Target: UPF0212 protein EF808_07920, from Archaea

Target sequence: MNYLVVLEVPVVLRNVGTRDDAANIAISQVGKKLKRVNLEYVKIDIGASQCPMCSGLFSSAFVVGKMGLVGVYLTMKVFNAENEKHAENIAKSSIGRALKDVPLKTYDIERLKE

Starting binder: NREKIRRFLRILVKEAGLKNEKELLRQFKEDIKSISEHAKRAVDSLESDEEFVAFLEKIFPIFLALQ

Predicted structure:
């Protein structure tokens, strides 16, 4: 069975001045790391934070003291997994090899139609 | 919970080269308020730094796992 696995990962950046720069640099840095292990097909998006007051969404990109804090969604298509948990484990193992020592939180898993 | 967010904020103060946590929170409030009118109203409704820290804990839990 084929699955679409979305993982959320934190990216902390130095020497960024704007939210847009933080987001663009985070995408570029993650993309380079994924390319090193042949995972360039993994889709990279800026994550979203939910406002606890009104349930509205913020982009997960923040800048304080020239530090950038960016939450990133990584979408990986996993082929020939036995089940949802197996697909999750494959995605975490593969992406974890590329992004070493970074927490990976499963955001969503969807079974794909044949 | 609150301990993880406080540890993260202390690391940010050090890494960002800021004077203290109060200056970090001031800059963080201004950053979040610049996102949208909804974000500005949410932050403006918070009556203390303690309420703002609780707000931060809720909007970016993934960063708390960086320990």
């Amino acid at each position: 069975m084929n699955y679409l696995v979305v993982l959320e990962v934190p990216v902390v950046l130095r020497n960024v001045g704007t939210r847009d720069d933080a987001a663009n640099i985070a995408i570029s840095q993650v993309g380079k790391k994924l390319k090193r292990v042949n995972l360039e097909y993994v889709k990279i998006d800026i994550g979203a934070s939910q406002c606890p007051m009104c349930s509205g969404l913020f982009s997960s990109a923040f800048v304080v003291g020239k530090m950038g804090l960016v939450g990133v969604y990584l979408t990986m298509k996993v082929f020939n997994a036995e089940n949802e948990k197996h697909a999750e484990n494959i995605a975490k193992s593969s992406i974890g090899r590329a992004l070493k020592d970074v927490p990976l939180k499963t955001y969503d898993i969807e079974r794909l139609k044949e | 919970n609150r301990e993880k967010i406080r540890r993260f904020l202390r690391i940010l103060v050090k890494e960002a080269g800021l004077k203290n946590e109060k200056e970090l929170l001031r800059q963080f409030k201004e950053d979040i308020k610049s996102i949208s009118e909804h974000a500005k109203r949410a932050v403006d409704s918070l009556e203390s730094d303690e309420e703002f820290v609780a707000f931060l804990e809720k909007i970016f839990p993934i960063f708390l796992a960086l320990q």

All structures and changes in binding described here were predicted, not measured.

## Variant 1

Binder mutations I32K+A65L were expected to weaken the complex greatly. In the starting baseline, I32 lay against target F62 and A65 against target P103. The variant could not be placed reliably on the target. A charge beside the aromatic F62 was a plausible cause, though the larger leucine may have contributed.

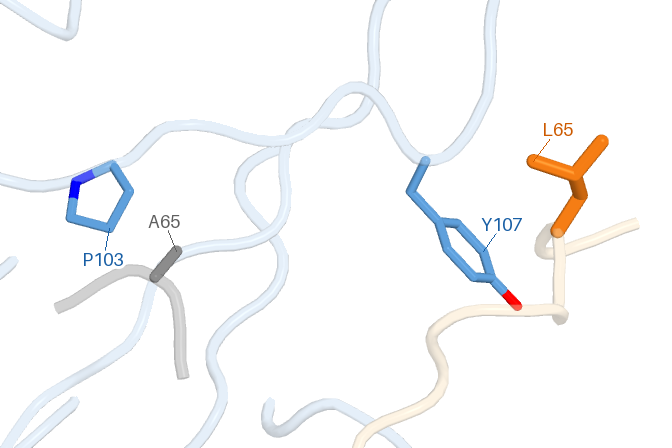
A65L near target P103 and Y107, with the variant overlaid on the baseline pose (old side chain gray, new orange, target residues blue). These views use one predicted model apiece and draw its polar contacts as dashes; the discussion ignores those that don't recur across predictions.

## Variant 2

With L24M+F55H+I62V, the binder's predicted hold loosened sharply. M24 still met target V64, but H55 kept only P52 of the target's P52/M53 pair, and V62 traded target V9 and K105 for G71. Binder K58 and L66 also lost contacts, suggesting that helix 4 sat less snugly with the smaller, more polar histidine.

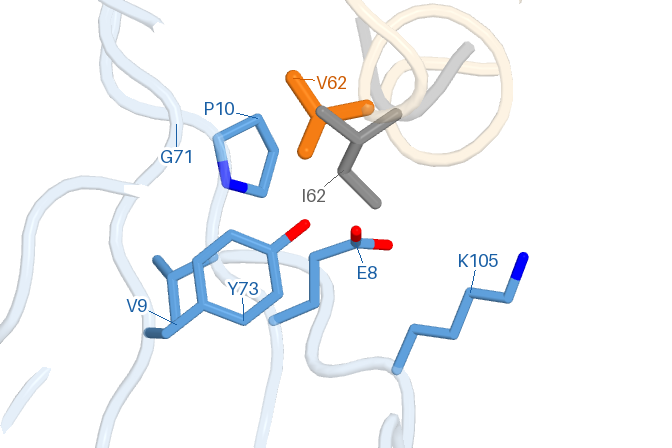
I62V with target E8, V9, P10, G71, Y73 and K105.

## Variant 3

For I35Q+L66M, the model expected binding to stay about level, and the baseline was kept. Q35 gave up target F58 and F62 but hydrogen-bonded to the backbone of target S59. M66 retained target P10 and P103 and also reached V12. Gains and losses may have cancelled.

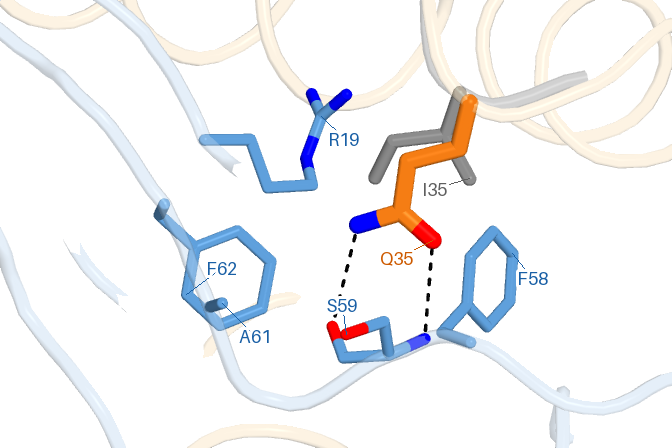
I35Q with target R19, F58, S59 and F62.

## Variant 4

A16F+F28Y+I35R was expected to weaken the complex severely. No dependable pose emerged, leaving only the old contacts as clues. A16 had sat against target G65, perhaps with no room for a ring. Tyrosine added a hydroxyl where F28 had met nonpolar target V64 and L69, and R35 risked repulsion from target R19.

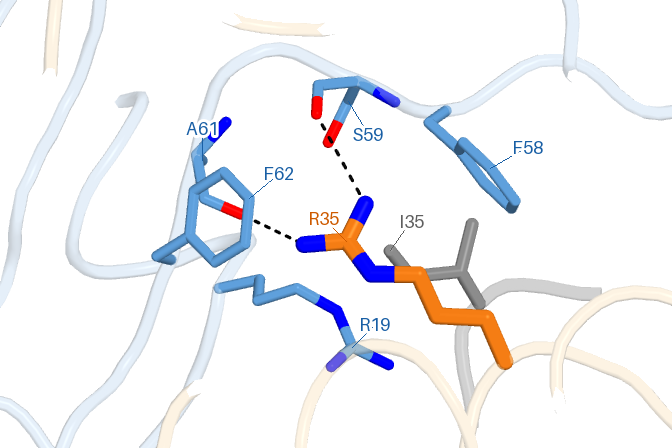
I35R with target R19, F58, S59 and F62.

## Variant 5

With D31Y+A39Y, the modelled hold became far looser. D31 had formed a salt bridge with target R19 and a hydrogen bond to the backbone of target V63, while A39 had rested on target F58. Losing the carboxylate or crowding the site could explain the result, but the new pose was too uncertain to tell.

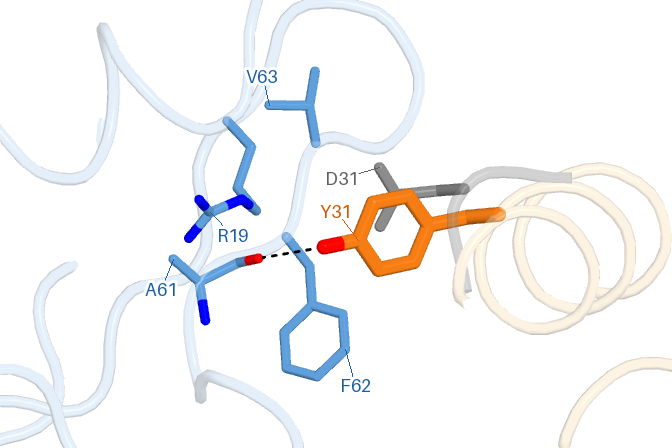
D31Y with target R19, A61, F62 and V63.

## Variant 6

For L18I+F63K+L66V, the model expected binding to fall steeply. Binder loop position 18 remained peripheral. F63 had covered target P10, L69 and V70, whereas K63 only grazed target K105, and V66 lost leucine's contacts with target P10 and P103. Stripping hydrophobic packing from helix 4 was the likely cost.

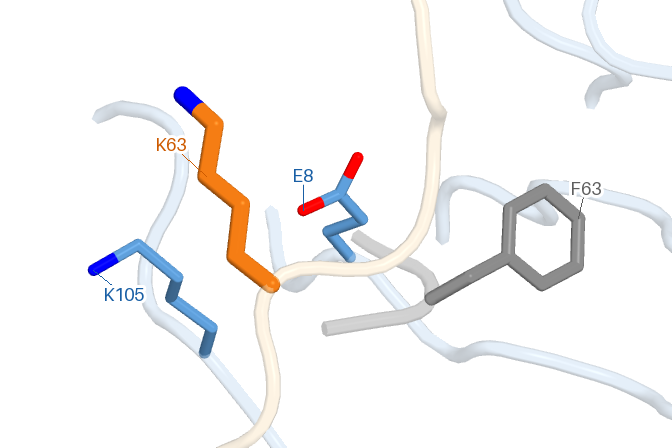
F63K near target E8 and K105, with the old binder overlaid on the new pose.

## Variant 7

F28I+F55V was expected to weaken the complex. I28 kept target V64 but lost L69, and V55 kept target P52 but lost M53. Both replacements were hydrophobic but shorter than phenylalanine, and new packing by binder I62 and F63 apparently did not offset the losses.

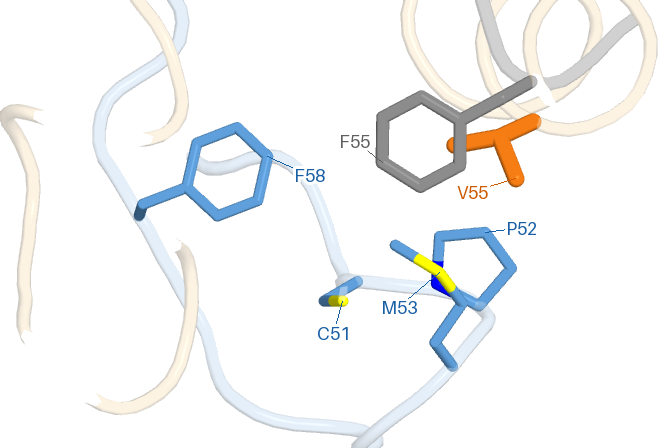
F55V with target C51, P52, M53 and F58.

## Variant 8

With F28L+I62V, the predicted hold tightened, and this variant became the baseline. L28 kept target V64 without L69, V62 kept target E8, V9 and P10 without K105, and binder F63 gained target F62. These changes, mostly losses, did not readily explain the improvement. I62V had also appeared in variant 2, pointing to its companions there as the likelier problem.

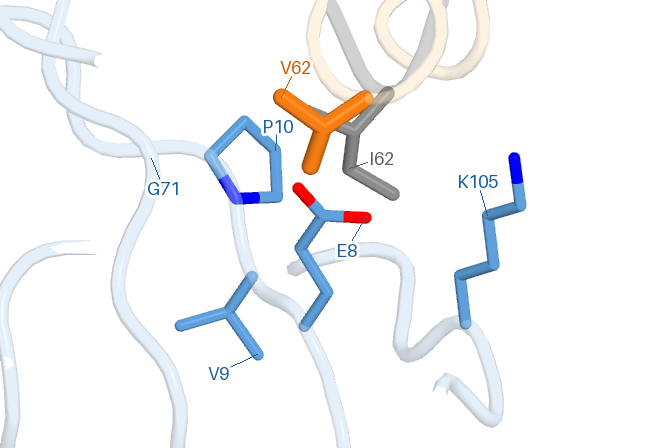
I62V with target E8, V9, P10, G71 and K105.

## Variant 9

For I59H+L66Q, the model expected a large drop in binding. I59 had nestled against target S49, F58 and F62, with a backbone hydrogen bond to S49, but H59 met only target P52. Q66 left target P10 and merely brushed P103. Both polar replacements seemed poorly matched to these largely nonpolar surfaces.

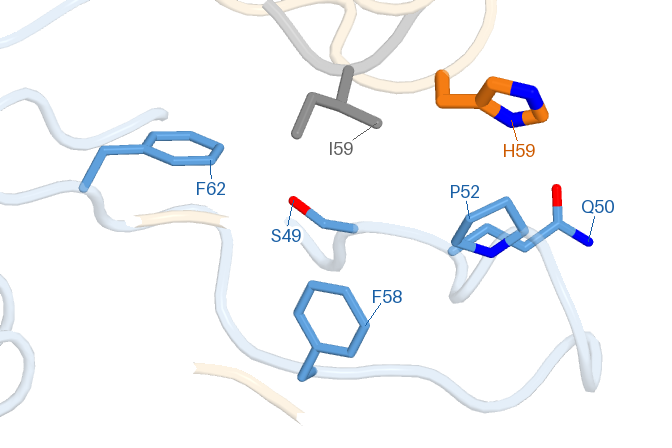
I59H with target S49, P52, F58 and F62.

## Variant 10

E15V+L66S was expected to leave the complex much weaker. V15 still touched target M67 but could not replace glutamate's salt bridge to target R14. The small, polar S66 made no lasting contact where leucine had covered target P10 and P103. Either loss could have dominated.

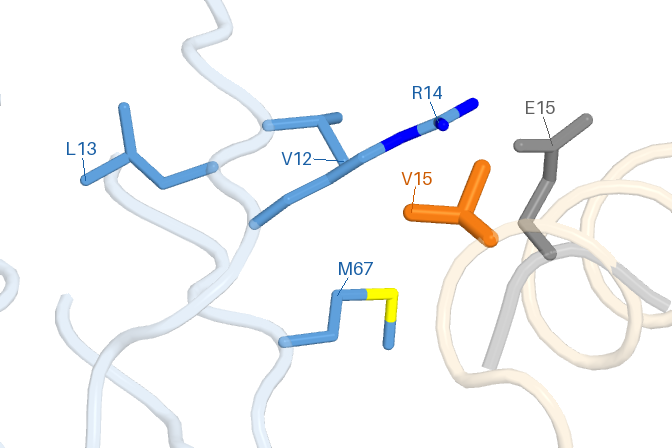
E15V with target V12, L13, R14 and M67.

## Variant 11

With L12V+F55N+A65G, the computed hold slackened greatly, and no trustworthy pose remained. L12 had contacted target M67 and L69, F55 target P52, and A65 target P103. Each mutation removed nonpolar surface, and glycine may also have destabilized helix 4.

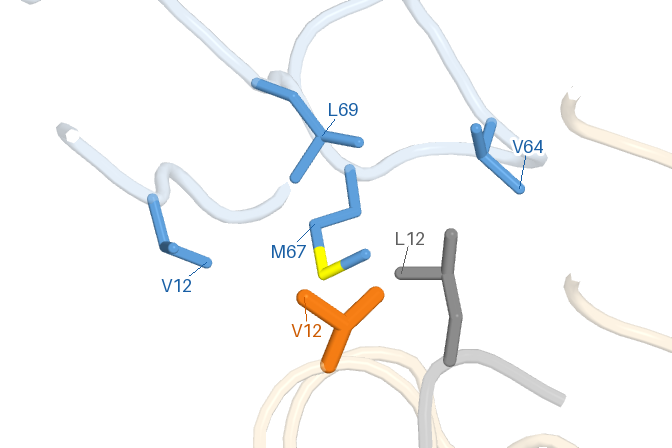
L12V with target V12, V64, M67 and L69.

## Variant 12

For L24V+Q27A+V62I, predicted binding fell sharply. The shortened V24 and A27 scarcely reached target V64, and glutamine's hydrogen bond to the backbone of target G65 disappeared. I62 regained target K105, although that contact had been dispensable in variant 8. Poorer anchoring of helix 2 probably contributed.

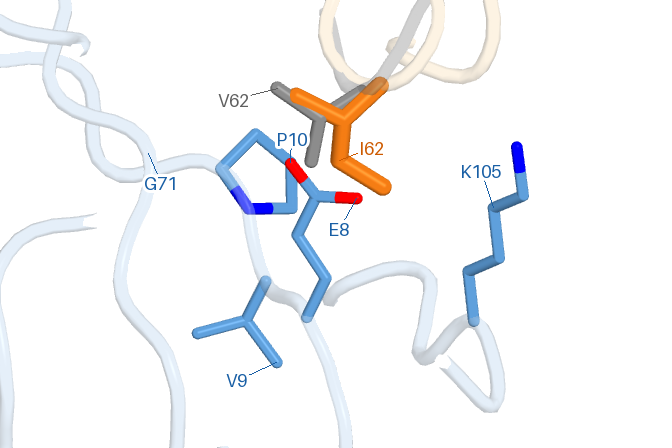
V62I with target E8, V9, P10, G71 and K105.

## Variant 13

S34I+H38Q+P61V was expected to strengthen the complex and became the baseline. I34 lost serine's hydrogen bond to target R19, Q38 stayed against target C54, and V61, like the proline, only skimmed target K105. Binder F55 regained target M53, but the contacts otherwise explained little. Removing a proline from helix 4 may have steadied its backbone.

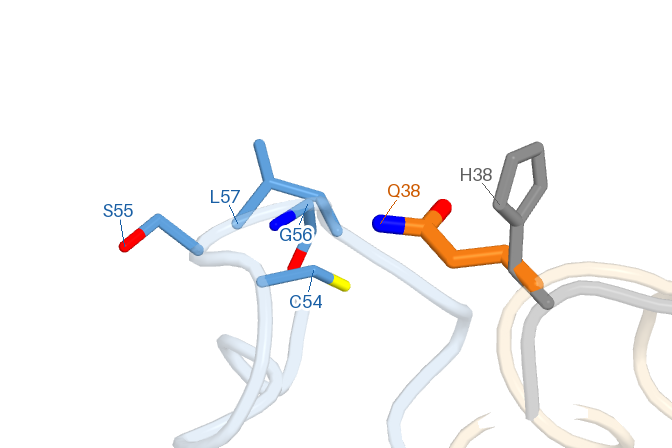
H38Q with target C54, S55, G56 and L57.

## Variant 14

With V61E+A65M, the modelled hold tightened, and both mutations were carried forward. E61 turned a marginal contact with target K105 into a salt bridge. M65 kept alanine's contact with target P103 and extended to P10 and K105. Charge pairing and a longer nonpolar side chain both plausibly helped, though neither was tested alone.

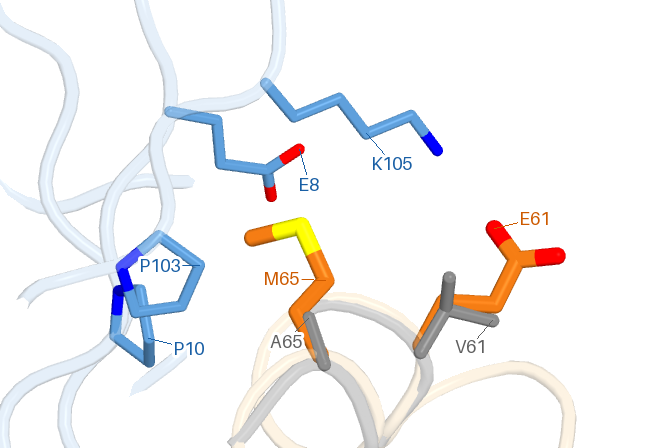
V61E+A65M with target E8, P10, P103 and K105.

## Variant 15

For I34S+I35S+I59V, the model expected binding roughly to hold, so the baseline stood. S34 restored the hydrogen bond to target R19, while S35 largely withdrew from target R19, F58 and F62. V59 lost target S49 but, unlike the earlier histidine, kept both phenylalanines, suggesting that this hydrophobic contact mattered more.

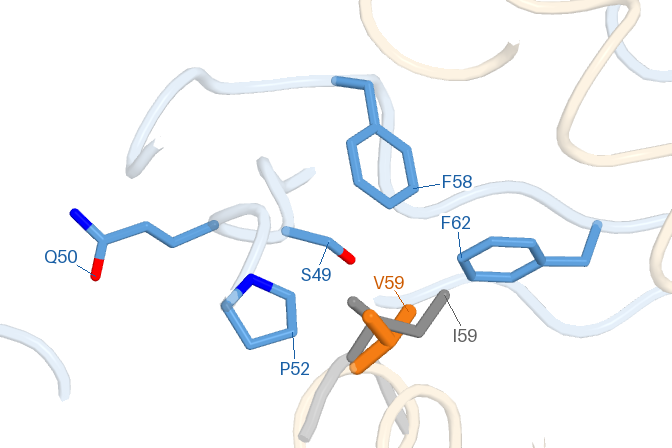
I59V with target S49, P52, F58 and F62.

## Variant 16

I35S+S36A+Q38H was expected to leave the complex essentially unchanged and was not adopted. S35 again shed packing, and A36 only brushed target F58. H38 kept target C54 and G56, added L57 and F58, and hydrogen-bonded to the L57 backbone, possibly compensating.

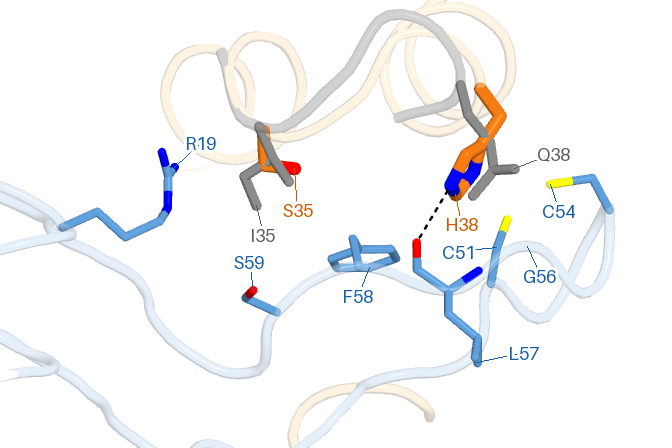
I35S+Q38H with target R19, C54, G56, L57 and F58.

## Final design

Variant 14 was the best overall, with far better predicted binding than the start. It carried F28L+S34I+H38Q+P61E+I62V+A65M.

Final binder: NREKIRRFLRILVKEAGLKNEKELLRQLKEDIKIISEQAKRAVDSLESDEEFVAFLEKIFEVFLMLQ

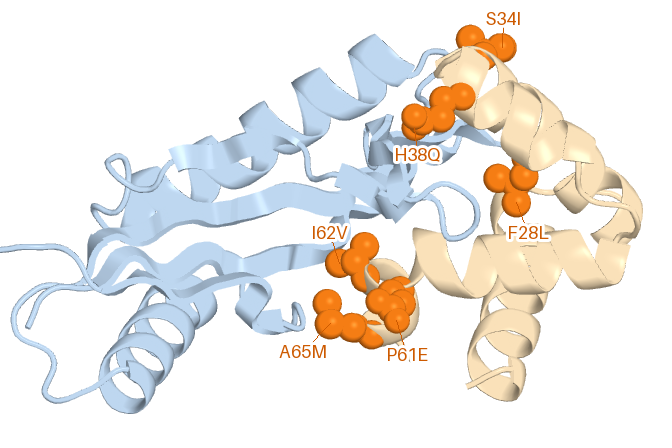
The final complex, with the target pale blue, the binder pale orange and side chains that differ from the start as orange spheres.

## What the predictions favored

Mutations always came in groups, so preferences at single positions remained inferences. The predictions favored a hydrophobic face on binder helix 4: phenylalanine at 55 and 63, isoleucine or valine at 59, valine at 62, and long nonpolar residues at 65 and 66 over target P10 and P103. Binder L12, L24, L28 and I32 covered the patch formed by target F62, V64, M67 and L69.

Around this core, the favored design paired acidic binder residues E15, D31 and E61 with target R14, R19 and K105 respectively, while binder Q27 hydrogen-bonded to the target backbone. Binder positions 34, 35 and 38 tolerated several uncharged residues. The predictions argued against positive charges at binder positions 32, 35 and 63, bulky aromatics at 16, 31 and 39, shorter side chains at 12, 24, 27 and 55, and small or polar residues at 66.